Shaping a minibinder against molybdenum cofactor biosynthesis protein B

The surface this binder covers on bacterial molybdenum cofactor biosynthesis protein B is mostly one helix, with a little of the neighboring strand and loop. It is rich in charge: arginines, a lysine and several acidic side chains lie among a valine, a proline and aromatic rings.

The target sequence: MITLGILTISTSASKGDRIDSSGDIIKEVLCPPLFRVENYEVVPDGIDVIERKLRYWADRLKLNLVVTTGGTGLGHSDVTPEACKKVFDKEVPGLGEVMRAKTFEKTPLSMLSRSVAGIRKTTLIVSLPGSPKAVKECLEVIRPIIPHAIEILSNDRGHGG

The starting design, a helical minibinder of 69 residues: MERIIRGAERKMGRRIPRRYRRELAEYVRNYLEEEKSANFNEEQVEFIAEEGAEKILREHEEERRRRGQ

The two are predicted to dock like this:
């Protein structure tokens, strides 16, 4: 059982002005019985807020996996990668690379995605693009390796959360 | 606010000196006002207070060292 936190970064969704379709996709792809969503939150595009939520989920809640969506583009308010990098103890660059490489098969716009992944203590943190389609594509690519990554981080085969 | 600060002390395993409690309370209130669109539950507010307290204590220690030279 992999404990999962989902953090949607969207100022409009945090104010209730838009439905979080990308968050719904994450719940659908990372579903029981292998995954259990322990936390789901929607926050505005703010570097301090994102850092604080990630530290709380990793350090206090000790979630196995945190997945974010949004804030990975080139816009002024796209600060998710910067917040994540301040939080990471170690980057896991191969996850970002494979996500961009596989989605590039669908669109060259994947080259502009600044999605990243890393580890904080025993938590794997993966930053996904904002669009529902990109979220699904990225998750389909990386989901198969997630259980093994979590097993390595937990150092405990029987620990499900 | 008093419950929030006491919760932070419990998690930190130490008391926050009384002289810094007003500064910490202000830090927490200001942070929550700036980030009101991000919903923080009570446990998360305690975490904010904990991190704020560590920051305040560290900054004060650095100030003492500068004045001690």
């Amino acid at each position: 059982m992999i404990t999962l936190g989902i953090l949607t970064i969207s100022t409009s969704a945090s104010k209730g002005d838009r439905i979080d379709s990308s968050g719904d996709i994450i719940k659908e792809v990372l579903c029981p019985p292998l995954f259990r969503v322990e936390n789901y939150e929607v926050v505005p595009d703010g570097i301090d807020v994102i850092e604080r939520k990630l530290r709380y989920w990793a350090d206090r809640l000790k979630l196995n996996l945190v997945v974010t969506t949004g804030g990975t583009g080139l816009g002024h308010s796209d600060v998710t990668p910067e917040a994540c990098k301040k939080v990471f103890d170690k980057e896991v660059p191969g996850l970002g690379e494979v996500m961009r490489a596989k989605t590039f098969e669908k669109t060259p716009l994947s080259m502009l995605s600044r999605s990243v992944a890393g580890i904080r203590k025993t938590t794997l943190i993966v930053s996904l693009p904002g669009s529902p389609k990109a979220v699904k594509e990225c998750l389909e690519v990386i989901r198969p390796i997630i259980p093994h990554a979590i097993e390595i981080l937990s150092n405990d085969r029987g620990h499900g959360g | 606010m008093e419950r929030i600060i006491r919760g932070a002390e419990r998690k930190m395993g130490r008391r926050i000196p009384r002289r810094y409690r007003r500064e910490l309370a202000e830090y927490v209130r200001n942070y929550l006002e700036e980030e009101k669109s991000a919903n923080f539950n009570e446990e998360q507010v305690e975490f904010i207070a904990e991190e704020g307290a560590e920051k305040i204590l560290r900054e004060h220690e650095e100030e003492r060292r500068r004045r001690g030279q």

Every structure and binding outcome here is computed, not measured. Each variant is built on the best design so far, called the reference, and compared with it. Substitutions are always in the binder.

In the binder's third helix, Ile48 rests against target Arg52. What does Ile48→Trp do to affinity for the target?

Result: It lowers predicted affinity sharply, and the starting design stays the reference. No reliable bound structure emerges, but the bulky indole may not fit where isoleucine does.

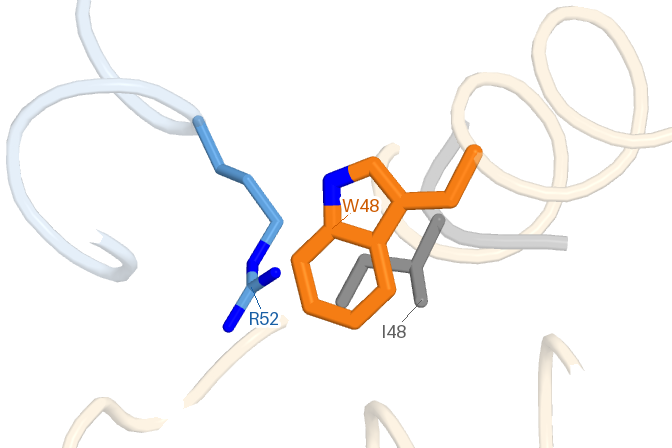
Ile48→Trp beside target Arg52, with the old side chain in gray, the new one in orange and target residues in blue. The close-ups each come from a single predicted structure, whose polar contacts are dashed; a bond that most other predictions lack is treated as absent in the text.

Binder Gln44, on the same helix, hydrogen-bonds to target Glu41 and Lys53 and leans on Tyr56. Does the Gln44→Tyr variant gain or lose affinity?

Result: It loses predicted affinity, and its placement is uncertain. Glutamine's amide can donate a hydrogen bond to a carboxylate while accepting one from a lysine, a geometry tyrosine probably cannot copy.

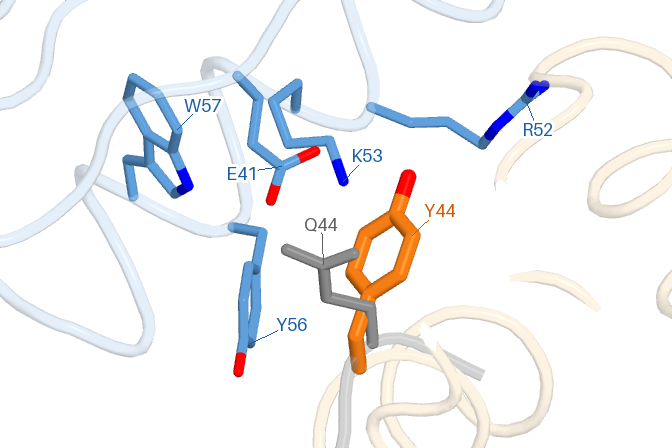
Gln44→Tyr with target Glu41, Lys53 and Tyr56.

Gln44→Glu keeps the shape of the side chain that bridges target Glu41 and Lys53, but makes it an acid. Does this weaken the interaction?

Result: Yes, the modelled interaction weakens. There is no dependable pose to inspect, though glutamate would lack the amide's donor group and could repel target Glu41.

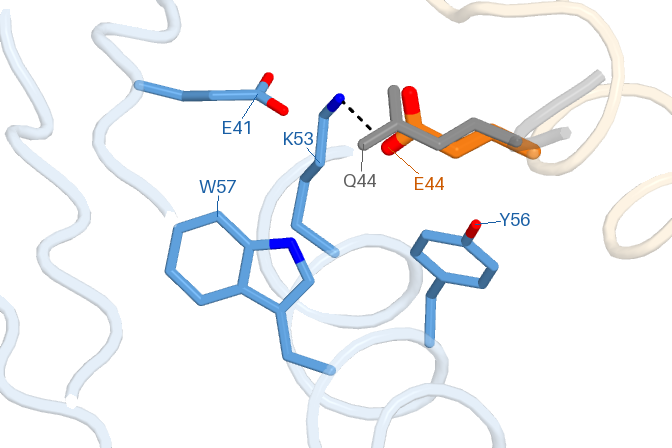
Gln44→Glu with target Glu41, Lys53, Tyr56 and Trp57.

Glu35 in the binder's second helix touches target Val49, while Phe47 in the third lies across target Arg52, Arg55 and Tyr56. True or false: Glu35→Gln with Phe47→Arg makes a weaker binder.

Result: True, it is predicted to be much weaker, with no settled binding mode. Putting a positive charge among target arginines is a plausible cause, but the two substitutions are not tested apart.

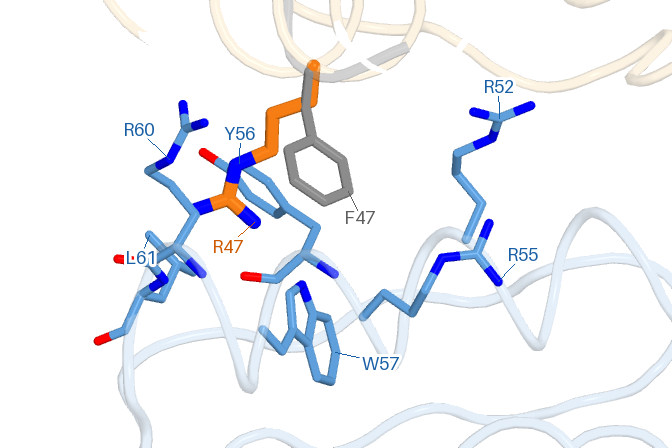
Phe47→Arg, laid onto the reference pose, with target Arg52, Arg55, Tyr56 and Arg60.

Binder Glu51, in the third helix, forms salt bridges with target Arg52 and Arg55. What does Glu51→Asp do to affinity?

Result: It greatly lowers computed affinity and leaves the complex poorly defined. Aspartate keeps the charge but is one carbon shorter, which suggests that the carboxylate needs glutamate's reach to engage both arginines.

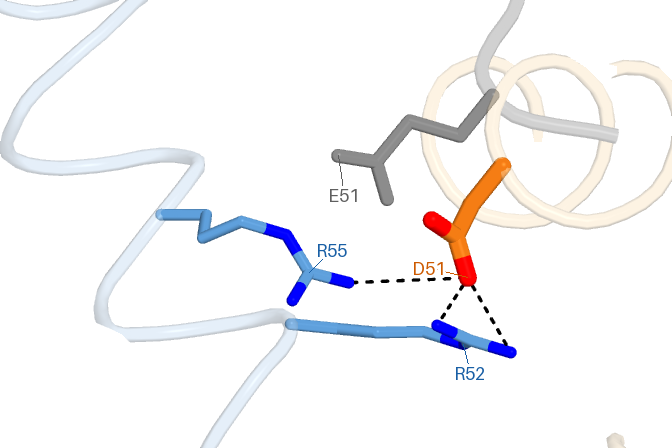
Glu51→Asp with target Arg52 and Arg55.

Gln44→Val puts a small, branched hydrocarbon in place of the amide bonded to target Glu41 and Lys53. Does this variant gain or lose affinity?

Result: It loses a great deal of predicted affinity and cannot be placed with confidence. Valine's side chain makes no hydrogen bonds and is a poor helix former, and either could contribute.

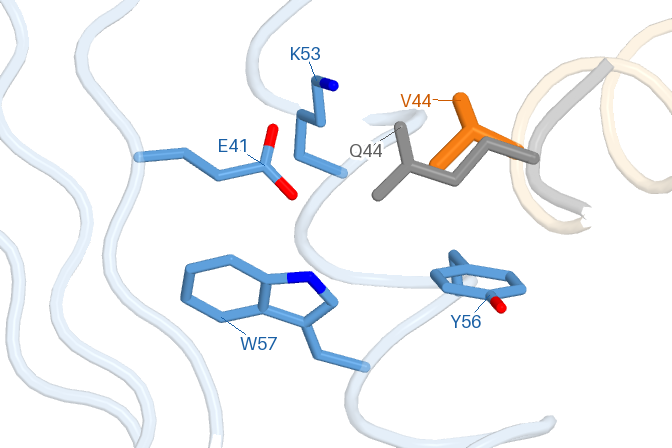
Gln44→Val, laid onto the reference pose, with target Glu41, Lys53 and Tyr56.

Glu51→Tyr offers target Arg52 and Arg55 an aromatic ring instead of their salt-bridge partner. Does it weaken the interaction?

Result: Yes, the predicted interaction is far weaker, and no trustworthy pose appears. Rings can stack with arginine, but here that seems a poor replacement for a well-placed negative charge.

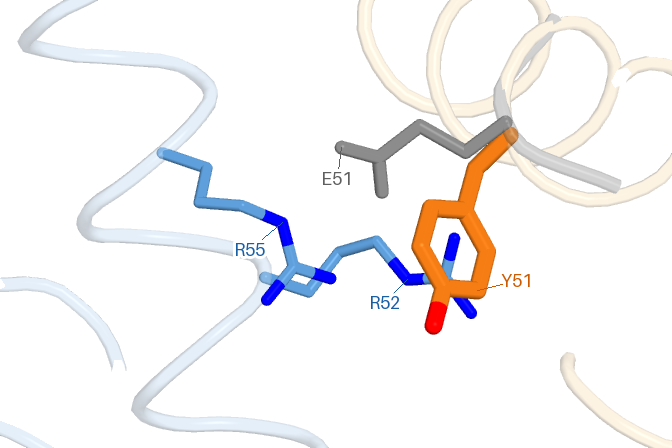
Glu51→Tyr, laid onto the reference pose, with target Arg52 and Arg55.

Tyr31 in the binder's second helix hydrogen-bonds to the backbone of target Asp48 and lies against Arg52. Ala38, in the following binder loop, touches target Pro44 and Val49. True or false: Tyr31→Phe with Ala38→Glu makes a weaker binder.

Result: False; predicted binding barely shifts, and the reference stands. Phe31 keeps the Arg52 contact without the hydrogen bond, and Glu38 finds no lasting partner. Nearby packing rearranges: binder Glu35, Asn39 and Gln44 pick up contacts while Ser37 and Phe47 give some up, so gains and losses may cancel.

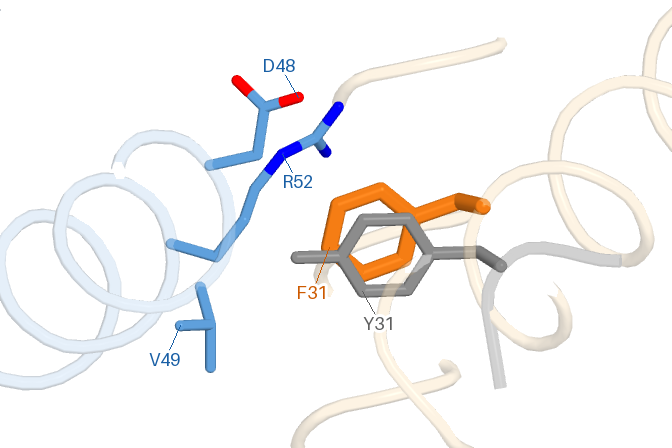
Tyr31→Phe with target Asp48, Val49 and Arg52.

Ile48→Arg replaces the hydrocarbon lying against target Arg52 with a long, charged side chain. What does it do to affinity?

Result: It lowers predicted affinity steeply, leaving the binder's position unresolved. Repulsion between the arginines is likely, and the earlier tryptophan result also fits a site that prefers something compact and nonpolar.

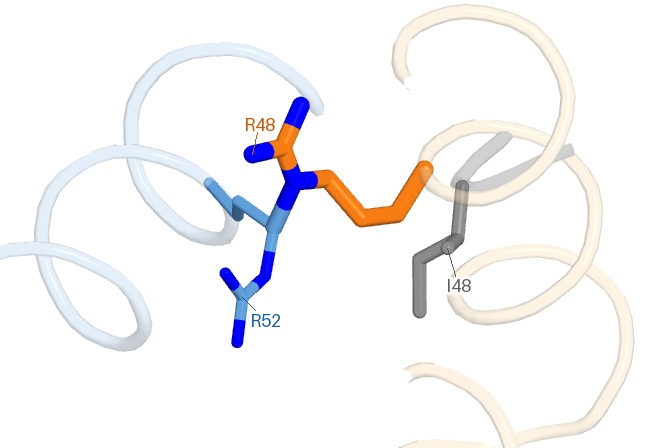
Ile48→Arg beside target Arg52.

Early in the third helix, binder Glu43 hydrogen-bonds to target Tyr56. Does the Glu43→Arg variant gain or lose affinity?

Result: Neither; computed affinity is about the same, and the substitution is not kept. Arg43 only grazes Tyr56, the backbone of binder Ala38 gains a hydrogen bond to target Lys53, and binder Ser37 eases off target Pro44. The original hydrogen bond appears dispensable.

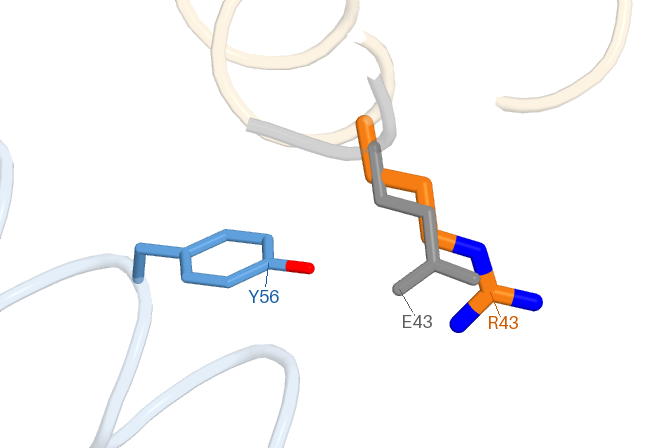
Glu43→Arg beside target Tyr56.

Phe40 in the binder loop sits against target Lys53, and binder Glu43 still bonds to target Tyr56. Does Phe40→Trp together with Glu43→Asp weaken the interaction?

Result: No, the modelled interaction tightens, and this variant becomes the reference. Trp40 spreads over target Val49, Arg52 and Lys53. Asp43 keeps the hydrogen bond to Tyr56, packs against it and adds a salt bridge to target Arg60. Binder Phe47 and Glu51 gain packing on target Arg60 and Arg55 respectively, while Ser37 loosens from target Pro44. Both the broader ring and the new charge pair could help, and neither can be credited alone.

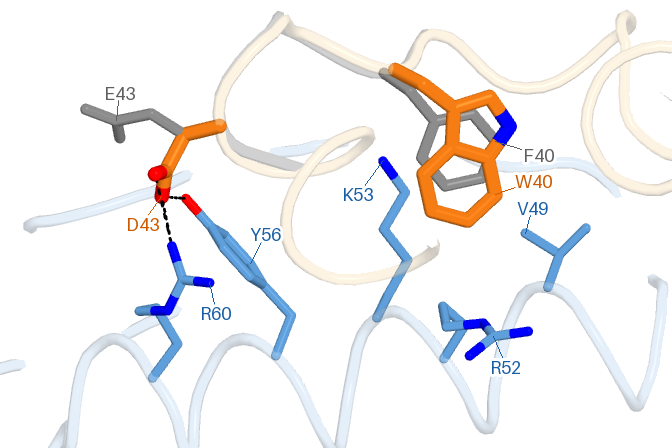
Phe40→Trp and Glu43→Asp with target Val49, Arg52, Lys53, Tyr56 and Arg60.

Two binder loop residues now make only glancing contact, Ser37 with target Pro44 and Asn41 with target Tyr56. True or false: Ser37→Met with Asn41→Val makes a weaker binder.

Result: True, it is expected to bind far more weakly, and no clear pose emerges. Such light contacts do not explain the drop. Serine and asparagine often stabilize turns and helix starts, so one or both may be shaping the loop.

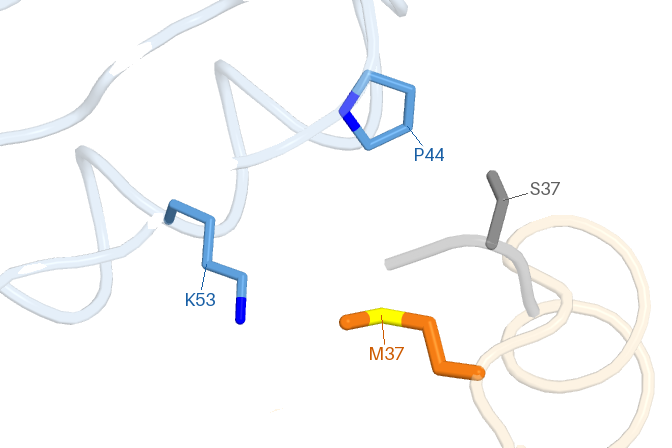
Ser37→Met, laid onto the reference pose, with target Pro44 and Lys53.

Tyr31→Phe, this time alone, removes the hydroxyl bonded to the backbone of target Asp48 and keeps the ring that meets Arg52. What does it do to affinity?

Result: It raises predicted affinity and joins Trp40 and Asp43 in the reference. Phe31 packs against both Asp48 and Arg52, while binder Ala38 loses touch with target Val49. The ring seems to matter more than the hydroxyl, which may cost more to strip of water than its bond repays. The earlier neutral result included Ala38→Glu and lacked Trp40 and Asp43, and either difference could account for the contrast.

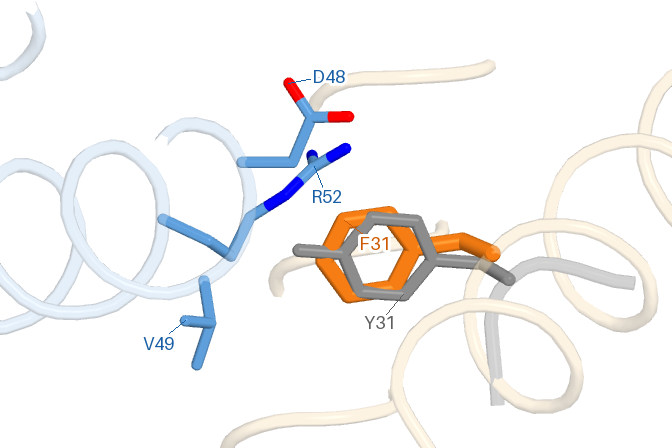
Tyr31→Phe beside target Asp48, Val49 and Arg52.

Binder Phe47 now covers target Arg52, Arg55, Tyr56, Asp59 and Arg60. Does the Phe47→Asp variant gain or lose affinity?

Result: It loses heavily in predicted affinity, with no convincing bound arrangement. Although its charge complements the arginines, aspartate probably cannot replace the broad packing surface of the ring, and it may also repel target Asp59.

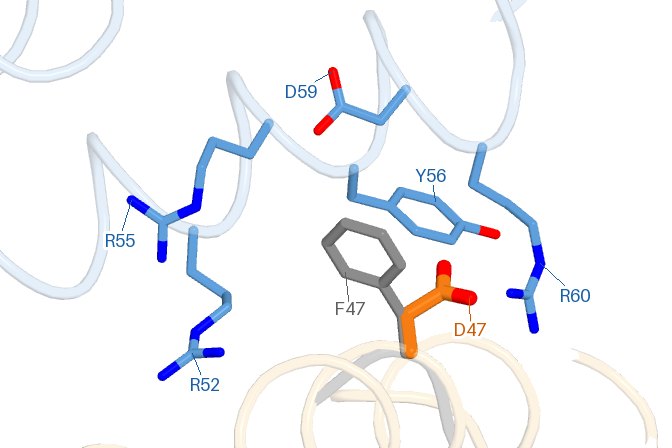
Phe47→Asp, laid onto the reference pose, with target Arg52, Arg55, Tyr56, Asp59 and Arg60.

In the current reference, binder Gln44 still bonds to target Glu41 and Lys53 and touches Tyr56. Does Gln44→Tyr weaken the interaction in this setting?

Result: Yes, it weakens the computed interaction severely. Tyr44 lies against target Arg52, Lys53 and Tyr56 but makes neither of glutamine's hydrogen bonds. The bonds from binder Tyr27 to target Arg52 and from the binder's Asn39 backbone to target Lys53 also vanish. Binder Glu35 no longer sits close to the like charge of target Asp48, but that relief and the new packing apparently cannot pay for the lost polar network.

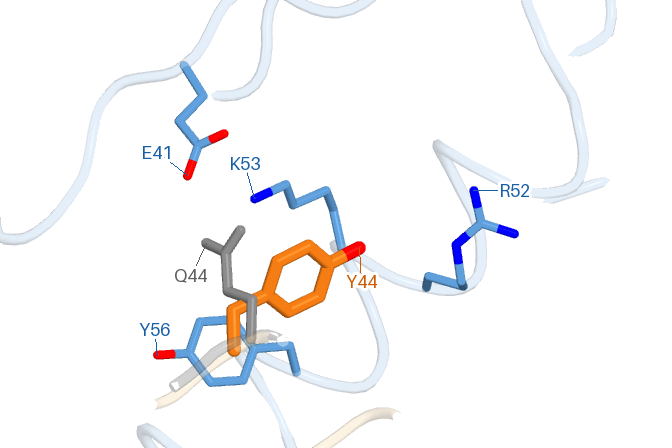
Gln44→Tyr with target Glu41, Arg52, Lys53 and Tyr56.

The reference holds binder Glu35 near target Asp48, both negatively charged. True or false: Glu35→His makes a weaker binder.

Result: False, it becomes a stronger binder in the prediction and is the new reference. His35 nestles against target Val49, and binder Glu51 adds packing on target Arg52. A mostly neutral ring probably removes the repulsion while giving the valine a surface to meet.

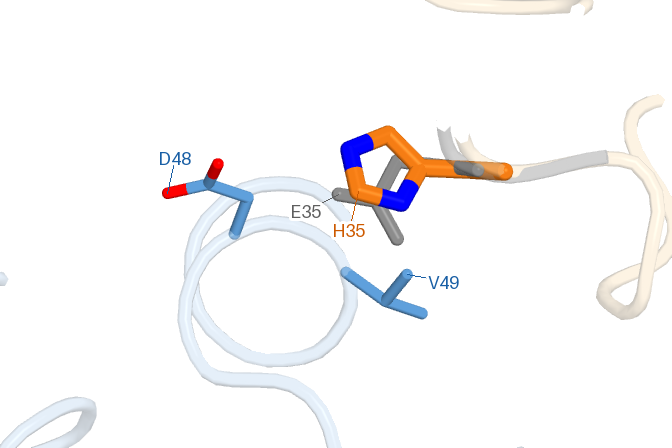
Glu35→His with target Asp48 and Val49.

Gln44→Trp brings the largest ring system to the position that bonds to target Glu41 and Lys53 beside Tyr56. What does it do to affinity?

Result: It lowers modelled affinity drastically, and the pose is too uncertain to read. Like tyrosine, glutamate and valine, tryptophan presumably cannot serve both charged partners as the amide does.

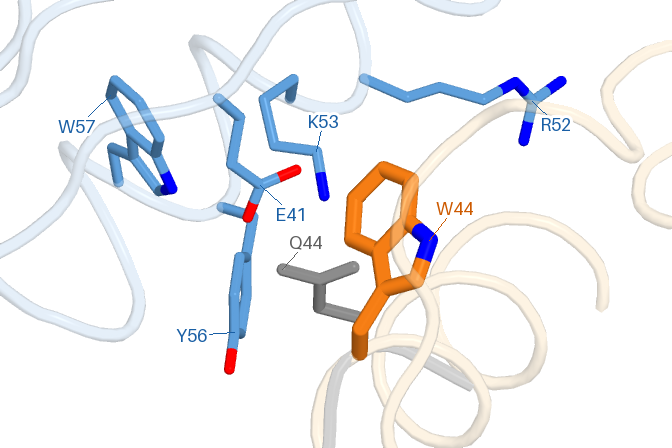
Gln44→Trp with target Glu41, Arg52, Lys53, Tyr56 and Trp57.

Binder Trp40 spans target Val49, Arg52 and Lys53. Does the Trp40→His variant gain or lose affinity?

Result: It loses much of its predicted affinity and has no well-defined placement. The smaller, more polar ring likely covers too little of the valine and of the hydrocarbon stems of the arginine and lysine.

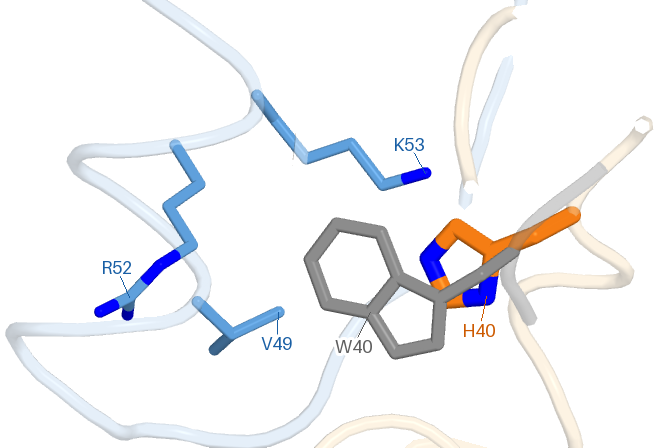
Trp40→His with target Val49, Arg52 and Lys53.

The best design overall carries Tyr31→Phe, Glu35→His, Phe40→Trp and Glu43→Asp. It is predicted to bind far better than the start, and its interface is modelled with confidence.

Its sequence: MERIIRGAERKMGRRIPRRYRRELAEYVRNFLEEHKSANWNEDQVEFIAEEGAEKILREHEEERRRRGQ

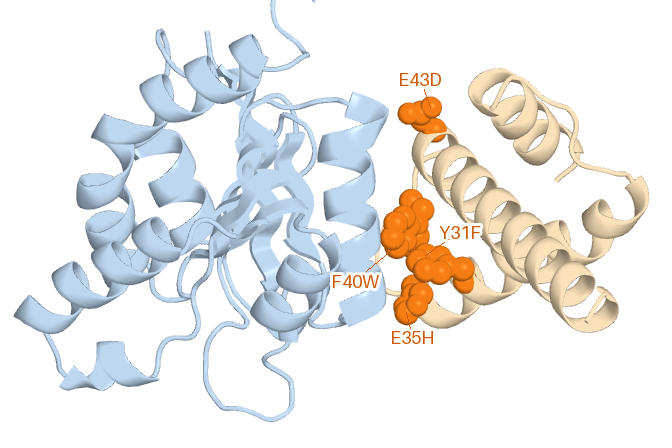
The whole final complex, with the target in pale blue, the binder in pale orange and the side chains that differ from the start as orange spheres.

The predictions favor a binder that treats this charged helix as a packing surface too. That means a large aromatic at binder position 40 over target Val49, Arg52 and Lys53, phenylalanine at 47 across target Tyr56 and the arginines, and phenylalanine at 31 and a compact isoleucine at 48 against target Arg52.

Around that packing, they favor polar side chains of the right length and charge. Binder Gln44 bridges target Glu41 and Lys53, Glu51 reaches target Arg52 and Arg55, and histidine at 35 suits target Val49. Binder Asp43 and Glu50 pair with target Arg60, although neither is tested alone and position 43 tolerates arginine in the starting design.

The predictions argue against replacing binder Gln44, shortening or neutralizing Glu51, putting a small polar residue at 40 or 47, adding bulk or positive charge at 48, and leaving an acid at 35 next to target Asp48. They also disfavor making binder loop positions 37 and 41 hydrophobic together, however lightly those residues touch the target.